# Fitting an antibody to a small phage T4 protein

A surface that mixes positive charges, aromatic rings and exposed loop backbone poses a chemical problem: a binder must cover the greasy parts while compensating polar groups for the water they lose. Here that surface belongs to the uncharacterized 12.4 kDa protein from the nrdA-td intergenic region of phage T4, and the binder is an antibody Fv.

Target sequence: MTNYSSVGRLCRVVNKYKSDFDVNIHRGTFWGNYVGKDAGSREAAIELFKKDFIRRIKSGEITKAHLEPLRGMRLGCTCKPKPCHGDIIAHIVNRLFKDDFQVEDLCN

Starting binder: VH: QVQLVQSGAEVKKPGASVKVSCKASGYTFKQDYTHWVRQAPGQGLEWMGRIMFLFGPTKYAPRLQDRVTMTRDTSTSTVYMELSSLRSEDTAVYYCARDGDTEPIAYWGQGTTVTVSS VL: DVVMTQSPLSLPVTLGQPASISCKSSQSLVDYDGNTYLHWFQQRPGQSPRRLIYKASDRDSGVPDRFSGSGSGTDFTLKISRVEAEDVGVYYCMQSYDETLTFGQGTRLEIK

This is the structural model for those sequences.
Amino acid sequence: MTNYSSVGRLCRVVNKYKSDFDVNIHRGTFWGNYVGKDAGSREAAIELFKKDFIRRIKSGEITKAHLEPLRGMRLGCTCKPKPCHGDIIAHIVNRLFKDDFQVEDLCN
Amino acid sequence: QVQLVQSGAEVKKPGASVKVSCKASGYTFKQDYTHWVRQAPGQGLEWMGRIMFLFGPTKYAPRLQDRVTMTRDTSTSTVYMELSSLRSEDTAVYYCARDGDTEPIAYWGQGTTVTVSS
Amino acid sequence: DVVMTQSPLSLPVTLGQPASISCKSSQSLVDYDGNTYLHWFQQRPGQSPRRLIYKASDRDSGVPDRFSGSGSGTDFTLKISRVEAEDVGVYYCMQSYDETLTFGQGTRLEIK
């Protein structure tokens, strides 16, 4: 089995048309941005997703067990280089699993 | 490559329950949904709900949410759909369908006929 | 729920002639990511459905180029440039914009 290289890598978003990816995050998946519909702008949709995602984590609706498989993964979207909700997912995964914070300038 | 094989036909009486299985073969245990879609005789497709195989979260069609339960067994690569309090209008072919790598509902099972009659 | 309305519901076509199927959604299916979450399925007699078109216009692998999808927003079209006998069946549009997926009523294509 190919060694799974999540150790020392950050969870990150890639454009699935320009790179291989590990996890699809579009609508139709568990990771889709459903609360952002009708938000009026990309930025508003991402903000709604962020609030809802954090709420779901704090309530236990999303647990570390749900998030752990995303460690070091390439989240596939079609948005990049534009911002997308996947940036919120990646940021939170990287924060919650601190052993992956080996890279200096983390998504600042 | 992904194949979905469903359990056999069922004949049920009104008020009973039915549980249909859908076994996946192939090499995809990603965080994809398995959906259930039914088709009454001579009618169109009706989406019933979905389950994420890896974790188990579900979403059901609002019209069915009080009667449908979807579960999975990761050790056998099998998804189950159970519909309770059966009525004659539940007579249909029940399909499981699985997302592909990029877009929803790419692979379909062969269908399971459920007949509800007194 | 997002309502999907197809027309016509029955479409008799002469072999070799074009066919066109309309699908309208009760709300826009375009997301901020630029994708359109509208898909087309074919169900041949006695068979399970199969996906033909995803994201309004992208053809699945193995689908003949005589099938094409177009549209954006709320109005979508599936076209078959030259109908063949194997194209007989029912065609469905489906939206995946909402968490609750919905299908159109279906369009039955027949050879007259």
């Amino acid at each position: 089995m190919t060694n799974y290289s999540s150790v020392g890598r950050l969870c990150r978003v890639v454009n699935k048309y320009k790179s291989d990816f590990d996890v699809n995050i579009h609508r139709g998946t568990f990771w889709g941005n459903y609360v952002g519909k009708d938000a009026g702008s990309r930025e508003a949709a991402i903000e709604l997703f962020k609030k809802d995602f954090i709420r779901r984590i704090k309530s236990g609706e999303i647990t570390k067990a749900h998030l752990e498989p995303l460690r070091g993964m390439r989240l596939g979207c079609t948005c990049k280089p534009k911002p997308c909700h996947g940036d919120i997912i990646a940021h939170i995964v990287n924060r919650l699993f601190k052993d992956d914070f080996q890279v200096e300038d983390l998504c600042n | 490559q992904v194949q979905l094989v469903q359990s056999g036909a069922e004949v049920k009486k009104p008020g009973a329950s039915v549980k249909v299985s859908c076994k996946a073969s192939g090499y995809t245990f990603k965080q994809d949904y398995t959906h259930w879609v039914r088709q009454a005789p001579g009618q169109g497709l009706e989406w019933m709900g979905r389950i994420m195989f890896l974790f188990g979260p579900t979403k059901y069609a609002p019209r069915l949410q009080d009667r449908v339960t979807m579960t999975r067994d990761t050790s056998t690569s099998t998804v189950y759909m159970e519909l309770s309090s059966l009525r004659s209008e539940d007579t249909a072919v029940y399909y499981c369908a699985r997302d592909g790598d990029t877009e929803p509902i790419a692979y379909w099972g062969q269908g399971t006929t459920v007949t509800v009659s007194s | 729920d997002v309502v999907m309305t197809q027309s016509p519901l029955s479409l008799p076509v002469t072999l070799g002639q074009p066919a066109s199927i309309s699908c309208k959604s009760s709300q826009s299916l375009v997301d901020y990511d630029g994708n359109t979450y509208l898909h087309w399925f074919q169900q041949r007699p006695g068979q399970s459905p199969r996906r033909l078109i995803y994201k309004a216009s992208d053809r699945d692998s193995g689908v003949p180029d005589r099938f094409s999808g177009s549209g954006s927003g709320t109005d979508f079209t599936l076209k078959i440039s030259r109908v063949e006998a194997e194209d007989v069946g029912v065609y469905y549009c489906m939206q995946s914009y909402d968490e609750t997926l919905t299908f159109g009523q279906g369009t039955r294509l027949e050879i007259k």

All structures and outcomes here are computational estimates, and none has been measured. Numbering runs sequentially along each chain, without an antibody scheme. Each variant is built on and compared with the baseline, the best design so far.

## Variant 1

Heavy-chain phenylalanine 55 to tyrosine, heavy-chain aspartate 101 to glutamine and light-chain glutamine 27 to lysine give a predicted looser binder. Neither design can be placed reliably on the target, so contacts cannot explain why. The starting design remains the baseline.

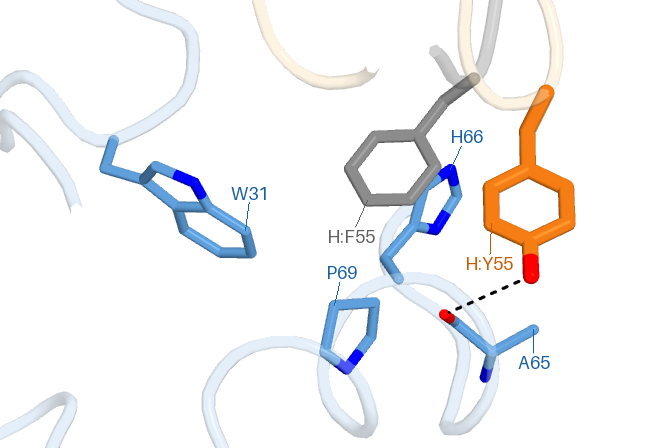
Heavy-chain phenylalanine 55 to tyrosine, with the old side chain gray, the new one orange, and target Trp31, Ala65, His66 and Pro69 blue. Only one of the repeated predictions is pictured each time, with dashes for its possible hydrogen bonds; the description keeps to bonds found in a majority of the models.

## Variant 2

For heavy-chain aspartate 99 to isoleucine, the computed verdict is a greatly improved binder, which becomes the baseline. The complex now has a credible arrangement, yet Ile99, in CDR-H3, makes no consistent target contact. The benefit may be indirect, with a hydrophobic side chain supporting the loop better than a charge.

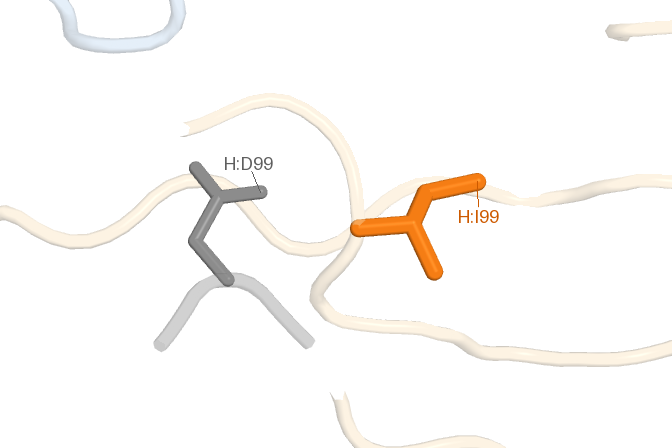
Heavy-chain aspartate 99 to isoleucine, with the old binder overlaid on the new pose.

## Variant 3

Carrying light-chain aspartate 31 to glutamate, the binder is predicted to be much weaker. Both acids pack against target Arg27 and form a salt bridge with it, but light-chain Asp33 loses packing on target His26 and a backbone hydrogen bond to Thr78. The extra methylene may displace their loop, CDR-L1.

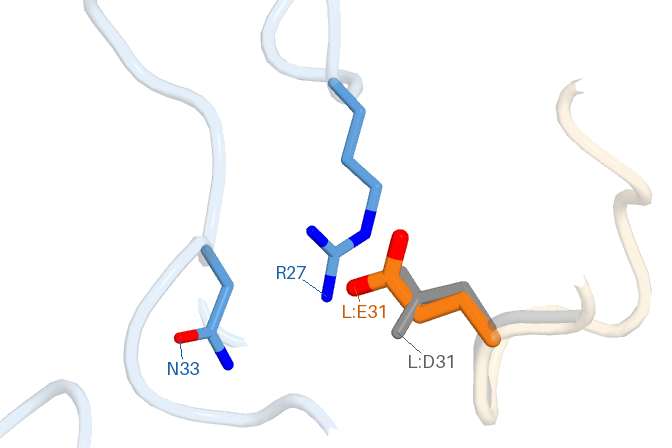
Light-chain aspartate 31 to glutamate, beside target Arg27 and Asn33.

## Variant 4

As a result of heavy-chain glutamate 103 to isoleucine, predicted affinity falls. This CDR-H3 glutamate forms a salt bridge with target Lys16 and a hydrogen bond with Asn24, whereas isoleucine only grazes Asn24. New packing elsewhere apparently fails to compensate.

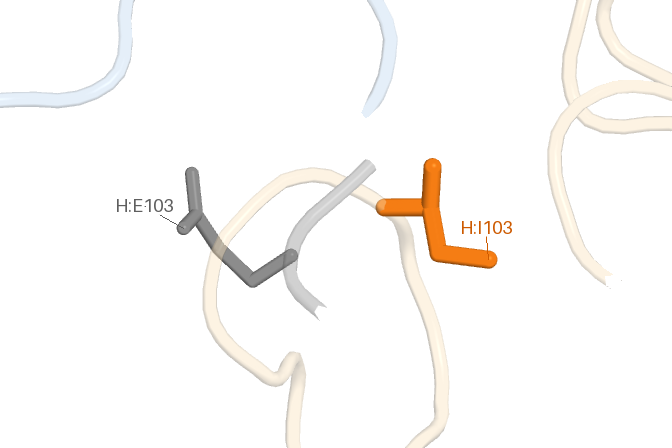
Heavy-chain glutamate 103 to isoleucine, with the old binder overlaid on the new pose.

## Variant 5

The expectation is that light-chain tyrosine 37 to tryptophan greatly weakens binding. This CDR-L1 tyrosine hydrogen-bonds to target His26 and lies against Arg27. With tryptophan, which is bulkier and lacks the hydroxyl, no reliable complex emerges, suggesting a closely fitted spot.

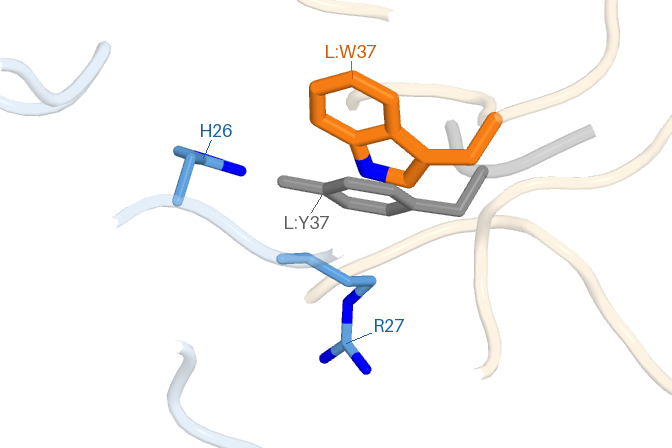
Light-chain tyrosine 37 to tryptophan, beside target His26 and Arg27.

## Variant 6

Light-chain aspartate 31 to tyrosine gives a binder modelled as looser than the baseline. Tyrosine hydrogen-bonds to target Arg27 and reaches Asn33, Gly36 and Lys37, but gives up the salt bridge. Taken with the glutamate result, this suggests that both charge and short reach matter here.

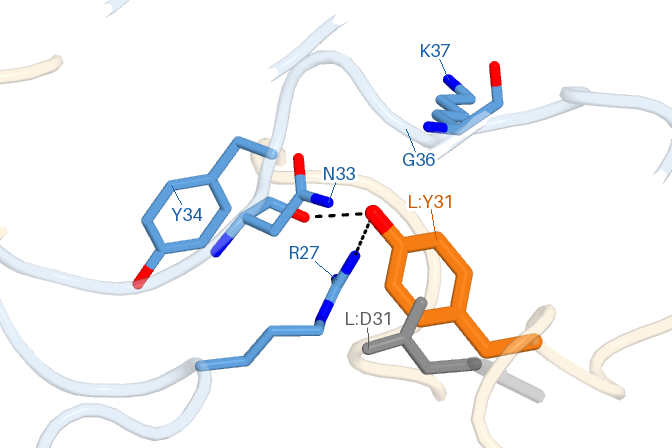
Light-chain aspartate 31 to tyrosine, among target Arg27, Asn33, Gly36 and Lys37.

## Variant 7

For light-chain lysine 55 to methionine, the predicted verdict is a severely impaired binder. Methionine lacks the amino group through which this CDR-L2 lysine hydrogen-bonds to target Tyr17. The salt bridge from heavy-chain Glu103 to target Lys16 also disappears, so the damage may spread across chains.

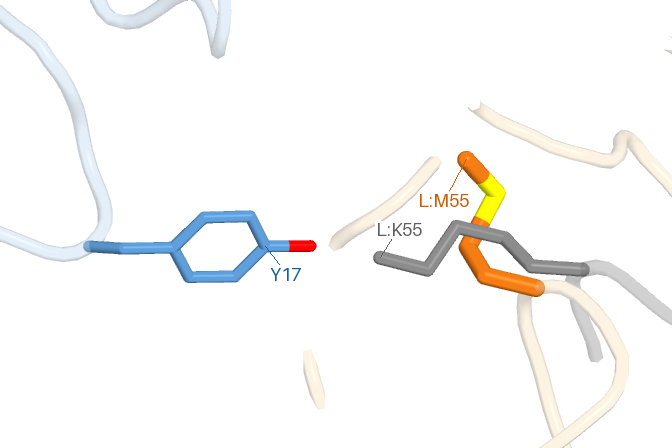
Light-chain lysine 55 to methionine, beside target Tyr17.

## Variant 8

Carrying heavy-chain glutamate 103 to tryptophan, the binder is expected to be about as strong as the baseline, which stays. Tryptophan trades the polar bonds to target Lys16 and Asn24 for packing on His26. Its broad ring may recover what the smaller isoleucine cannot.

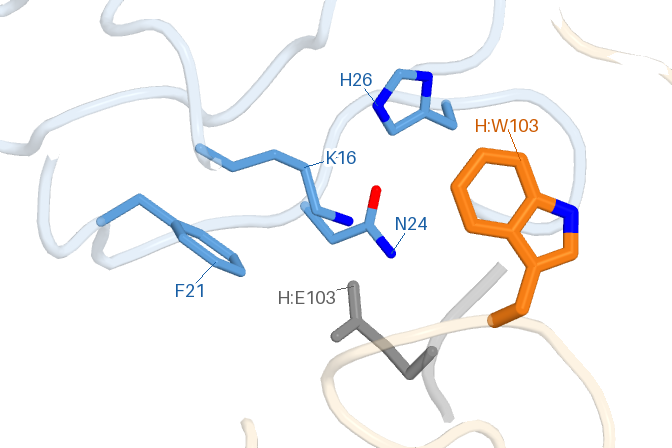
Heavy-chain glutamate 103 to tryptophan, among target Lys16, Phe21, Asn24 and His26.

## Variant 9

With light-chain tyrosine 32 to histidine, computed affinity drops sharply. The smaller CDR-L1 ring still meets target Ser41 and Arg42, but loses packing on Gly40 and Ala45 and hydrogen bonds to the Gly40 and Ser41 backbone. Light-chain Asp31 also parts from target Arg27. Tyrosine's reach probably helps anchor the loop.

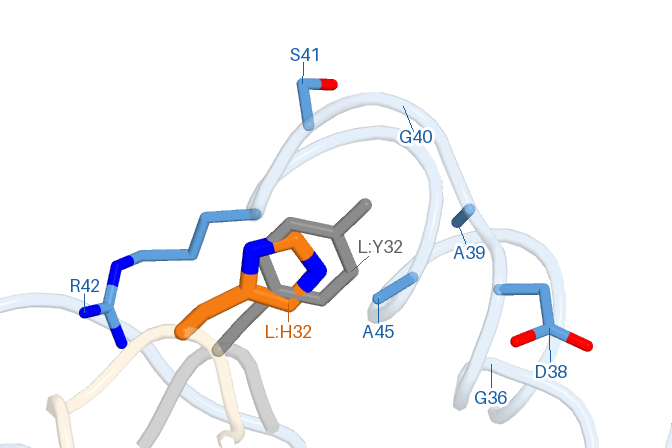
Light-chain tyrosine 32 to histidine, near target Gly40, Ser41, Arg42 and Ala45.

## Variant 10

Heavy-chain tyrosine 33 to histidine, glycine 100 to histidine and threonine 102 to aspartate are together expected to weaken binding greatly. In CDR-H1, His33 keeps target Gly28 but loses Thr29 and Phe30. In CDR-H3, His100 hardly reaches the target, while Asp102 turns a hydrogen bond with target Lys16 into a salt bridge. The whole binder shifts, and no single replacement can be blamed.

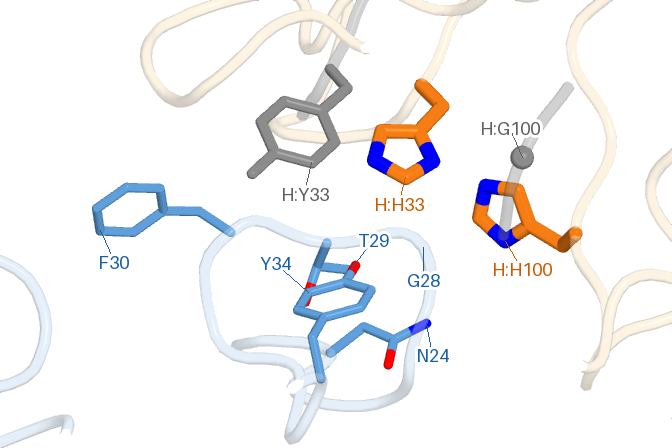
Heavy-chain tyrosine 33 and glycine 100, each to histidine, near target Asn24, Gly28, Thr29 and Phe30.

## Variant 11

Heavy-chain tyrosine 33 to phenylalanine, heavy-chain glycine 100 to proline and light-chain tyrosine 97 to leucine give far looser predicted binding. Phenylalanine preserves the packing on target Gly28 through Phe30, but leucine, in CDR-L3, no longer rests against target Arg27. Proline makes no lasting contact and may constrain CDR-H3. These effects cannot be separated.

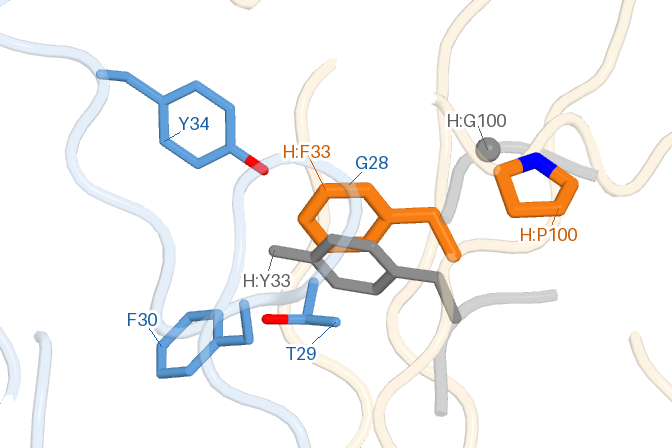
Heavy-chain tyrosine 33 to phenylalanine and glycine 100 to proline, near target Gly28, Thr29 and Phe30.

## Variant 12

For heavy-chain proline 57 to aspartate, heavy-chain glutamate 103 to aspartate and light-chain aspartate 98 to glutamate, the computed verdict is a slight improvement. All three enter the baseline. In CDR-H2, Asp57 keeps target Phe30 and adds a hydrogen bond to His66. The longer light-chain Glu98 reaches target Lys37 for a salt bridge, while the shorter heavy-chain Asp103 releases target Lys16 and Asn24. Gains may narrowly outweigh losses.

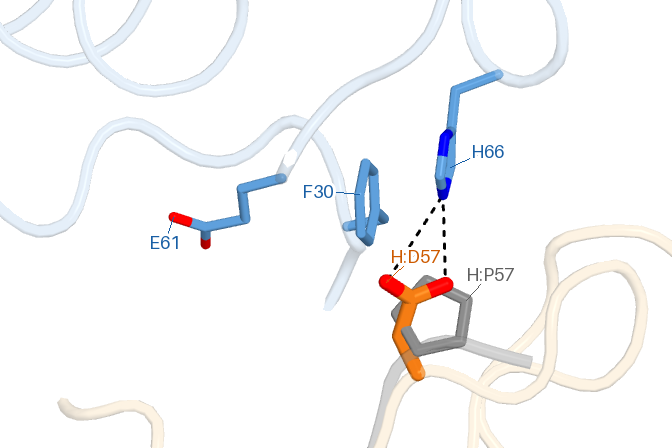
Heavy-chain proline 57 to aspartate, near target Phe30, Glu61 and His66.

## Variant 13

Carrying heavy-chain phenylalanine 55 to glutamine, the binder is predicted to be stronger and becomes the baseline. This CDR-H2 residue still packs against target Ala65 and His66, and now hydrogen-bonds to the Ala65 backbone. Heavy-chain Gln31 also moves from target Trp31 to His66 and Pro69. An amide seems to suit this helix by offering a bond that phenylalanine cannot.

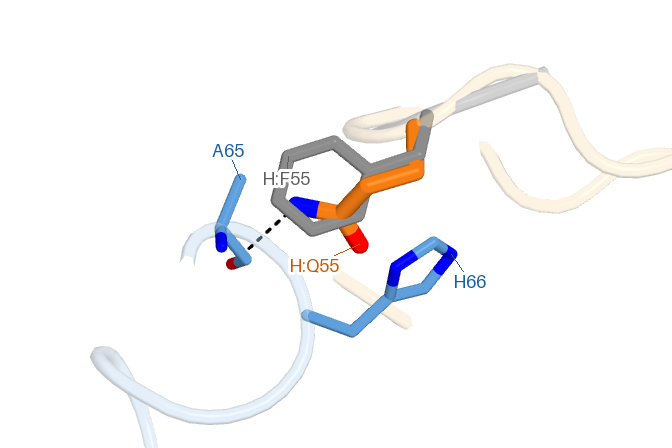
Heavy-chain phenylalanine 55 to glutamine, beside target Ala65 and His66.

## Variant 14

As a result of heavy-chain aspartate 101 to arginine, much predicted affinity is lost. Aspartate hydrogen-bonds to target Asn24; arginine holds it through its backbone and adds a salt bridge to target Asp20 and contacts with Phe21. However, heavy-chain Gln31 and Gln55 lose their bonds to the target helix backbone, which may outweigh the local gains.

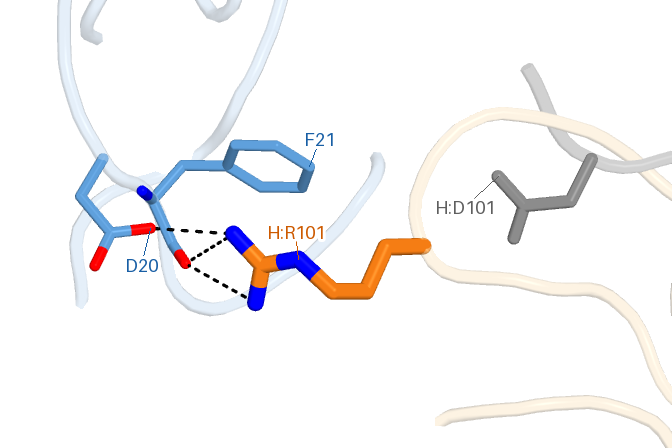
Heavy-chain aspartate 101 to arginine near target Asp20 and Phe21, with the old binder overlaid on the new pose.

## Variant 15

The expectation is that light-chain asparagine 35 to leucine, lysine 55 to leucine and glutamate 99 to lysine together weaken binding. Leu35 swaps a hydrogen bond to target Thr78 for packing on Thr78 and His26. Leu55 removes a positive charge near target Lys16, and Lys99 still leans on target Tyr34. Lost polar bonding may cost more than the relieved repulsion saves.

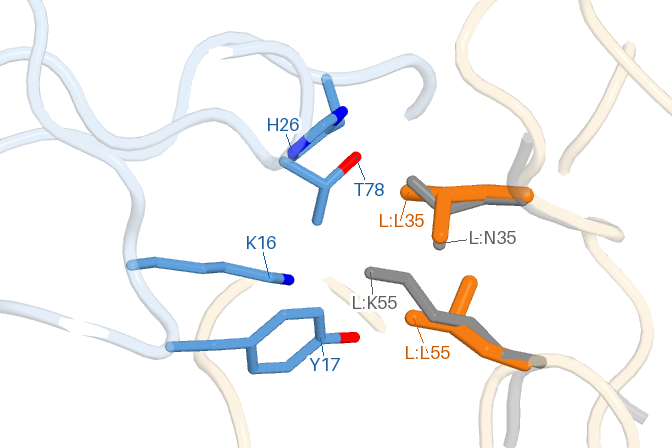
Light-chain asparagine 35 and lysine 55, each to leucine, near target Lys16, Tyr17, His26 and Thr78.

## Variant 16

Heavy-chain threonine 102 to serine, light-chain tyrosine 37 to histidine and light-chain serine 96 to asparagine give much looser modelled binding. In the baseline, the threonine hydrogen-bonds to target Lys16 and Asn24, the tyrosine holds His26 and Arg27, and the serine skims Arg27 and Gly28. The variant has no dependable placement. Variant 5 makes the tyrosine a suspect, without settling the cause.

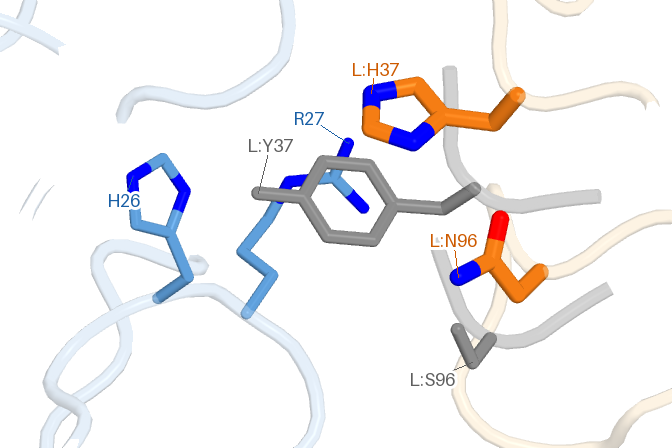
Light-chain tyrosine 37 to histidine and serine 96 to asparagine, beside target His26 and Arg27.

## Variant 17

For heavy-chain aspartate 57 to isoleucine, light-chain lysine 55 to valine and light-chain glutamate 99 to isoleucine, the predicted verdict is severe impairment. The isoleucines preserve packing on target Phe30, His66 and Tyr34, but the hydrogen bond to His66 goes, and valine finds no steady partner. Hydrocarbon seems a poor substitute for this set of charged side chains.

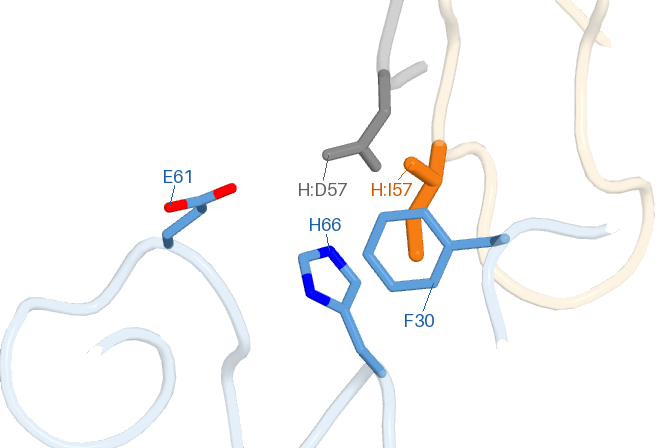
Heavy-chain aspartate 57 to isoleucine, near target Phe30, Glu61 and His66.

## Variant 18

Carrying heavy-chain methionine 52 to leucine, light-chain tyrosine 37 to glutamate and light-chain tyrosine 97 to tryptophan, the binder is computed to be far weaker. Leucine keeps target Phe30. Glutamate gains a salt bridge to target Arg27 but abandons His26, and tryptophan loses the backbone hydrogen bond to Arg27. The binder shifts, perhaps because the tyrosines help position it.

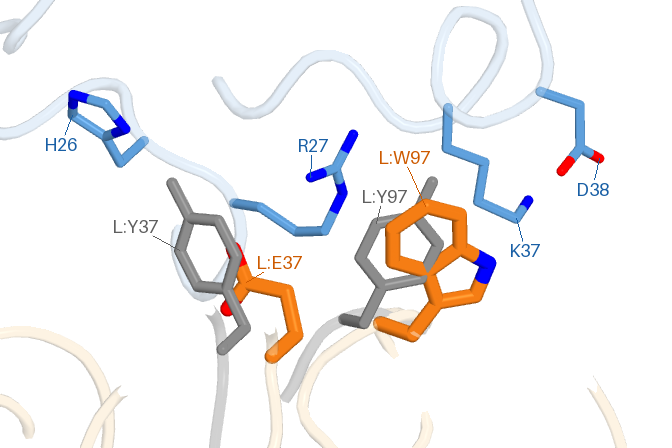
Light-chain tyrosine 97 to tryptophan and tyrosine 37 to glutamate, near target His26, Arg27 and Lys37.

## Variant 19

With heavy-chain methionine 52 to phenylalanine, predicted affinity is essentially unchanged, and the baseline stays. The CDR-H2 ring keeps target Phe30 and adds His66, while heavy-chain Gln31 and Tyr33 lose hydrogen bonds to the target backbone. The changes may cancel.

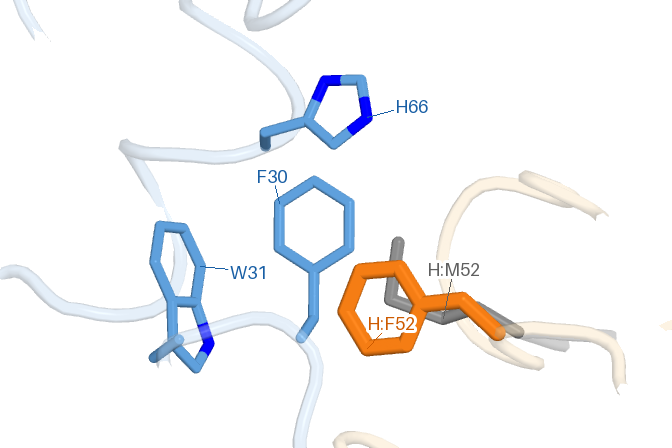
Heavy-chain methionine 52 to phenylalanine, near target Phe30, Trp31 and His66.

## What this target wants

The best design is variant 13, predicted to bind far better than the start. It carries heavy-chain Gln55, Asp57, Ile99 and Asp103, and light-chain Glu98.

Final binder: VH: QVQLVQSGAEVKKPGASVKVSCKASGYTFKQDYTHWVRQAPGQGLEWMGRIMFLQGDTKYAPRLQDRVTMTRDTSTSTVYMELSSLRSEDTAVYYCARIGDTDPIAYWGQGTTVTVSS VL: DVVMTQSPLSLPVTLGQPASISCKSSQSLVDYDGNTYLHWFQQRPGQSPRRLIYKASDRDSGVPDRFSGSGSGTDFTLKISRVEAEDVGVYYCMQSYEETLTFGQGTRLEIK

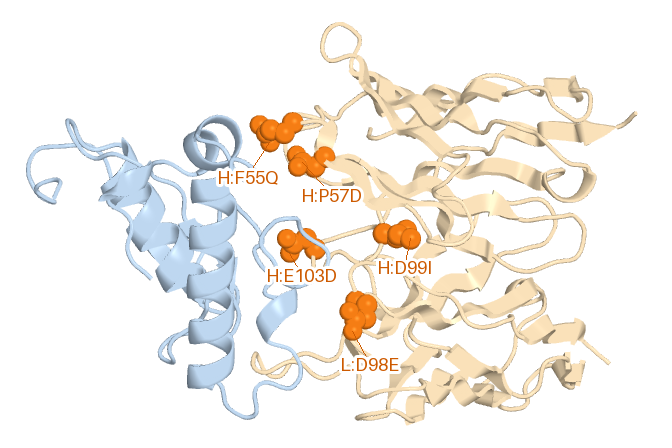
The final complex, with the target pale blue, the binder pale orange and side chains that differ from the start as orange spheres.

On the light chain, the predictions favor a short acid at 31 and tyrosine at 37 around target His26 and Arg27, tyrosine at 32 against the target's Arg42 helix, and lysine at 55. Light-chain Tyr97 and Glu98 engage target Lys37, though their evidence comes only from combined replacements.

On the heavy chain, they favor hydrophobic isoleucine at 99, despite its lack of steady contact, and an amide at 55 beside target Ala65. Heavy-chain Tyr33, Met52 and Asp57 cover target Phe30, with phenylalanine tolerated at 52, while the small polar Asp101 and Thr102 hold target Asn24.

The predictions argue against resizing the CDR-L1 aspartate at 31 or its neighboring tyrosines, placing arginine at heavy-chain 101, and making several polar positions hydrophobic at once. Judge each new contact by what it disturbs elsewhere.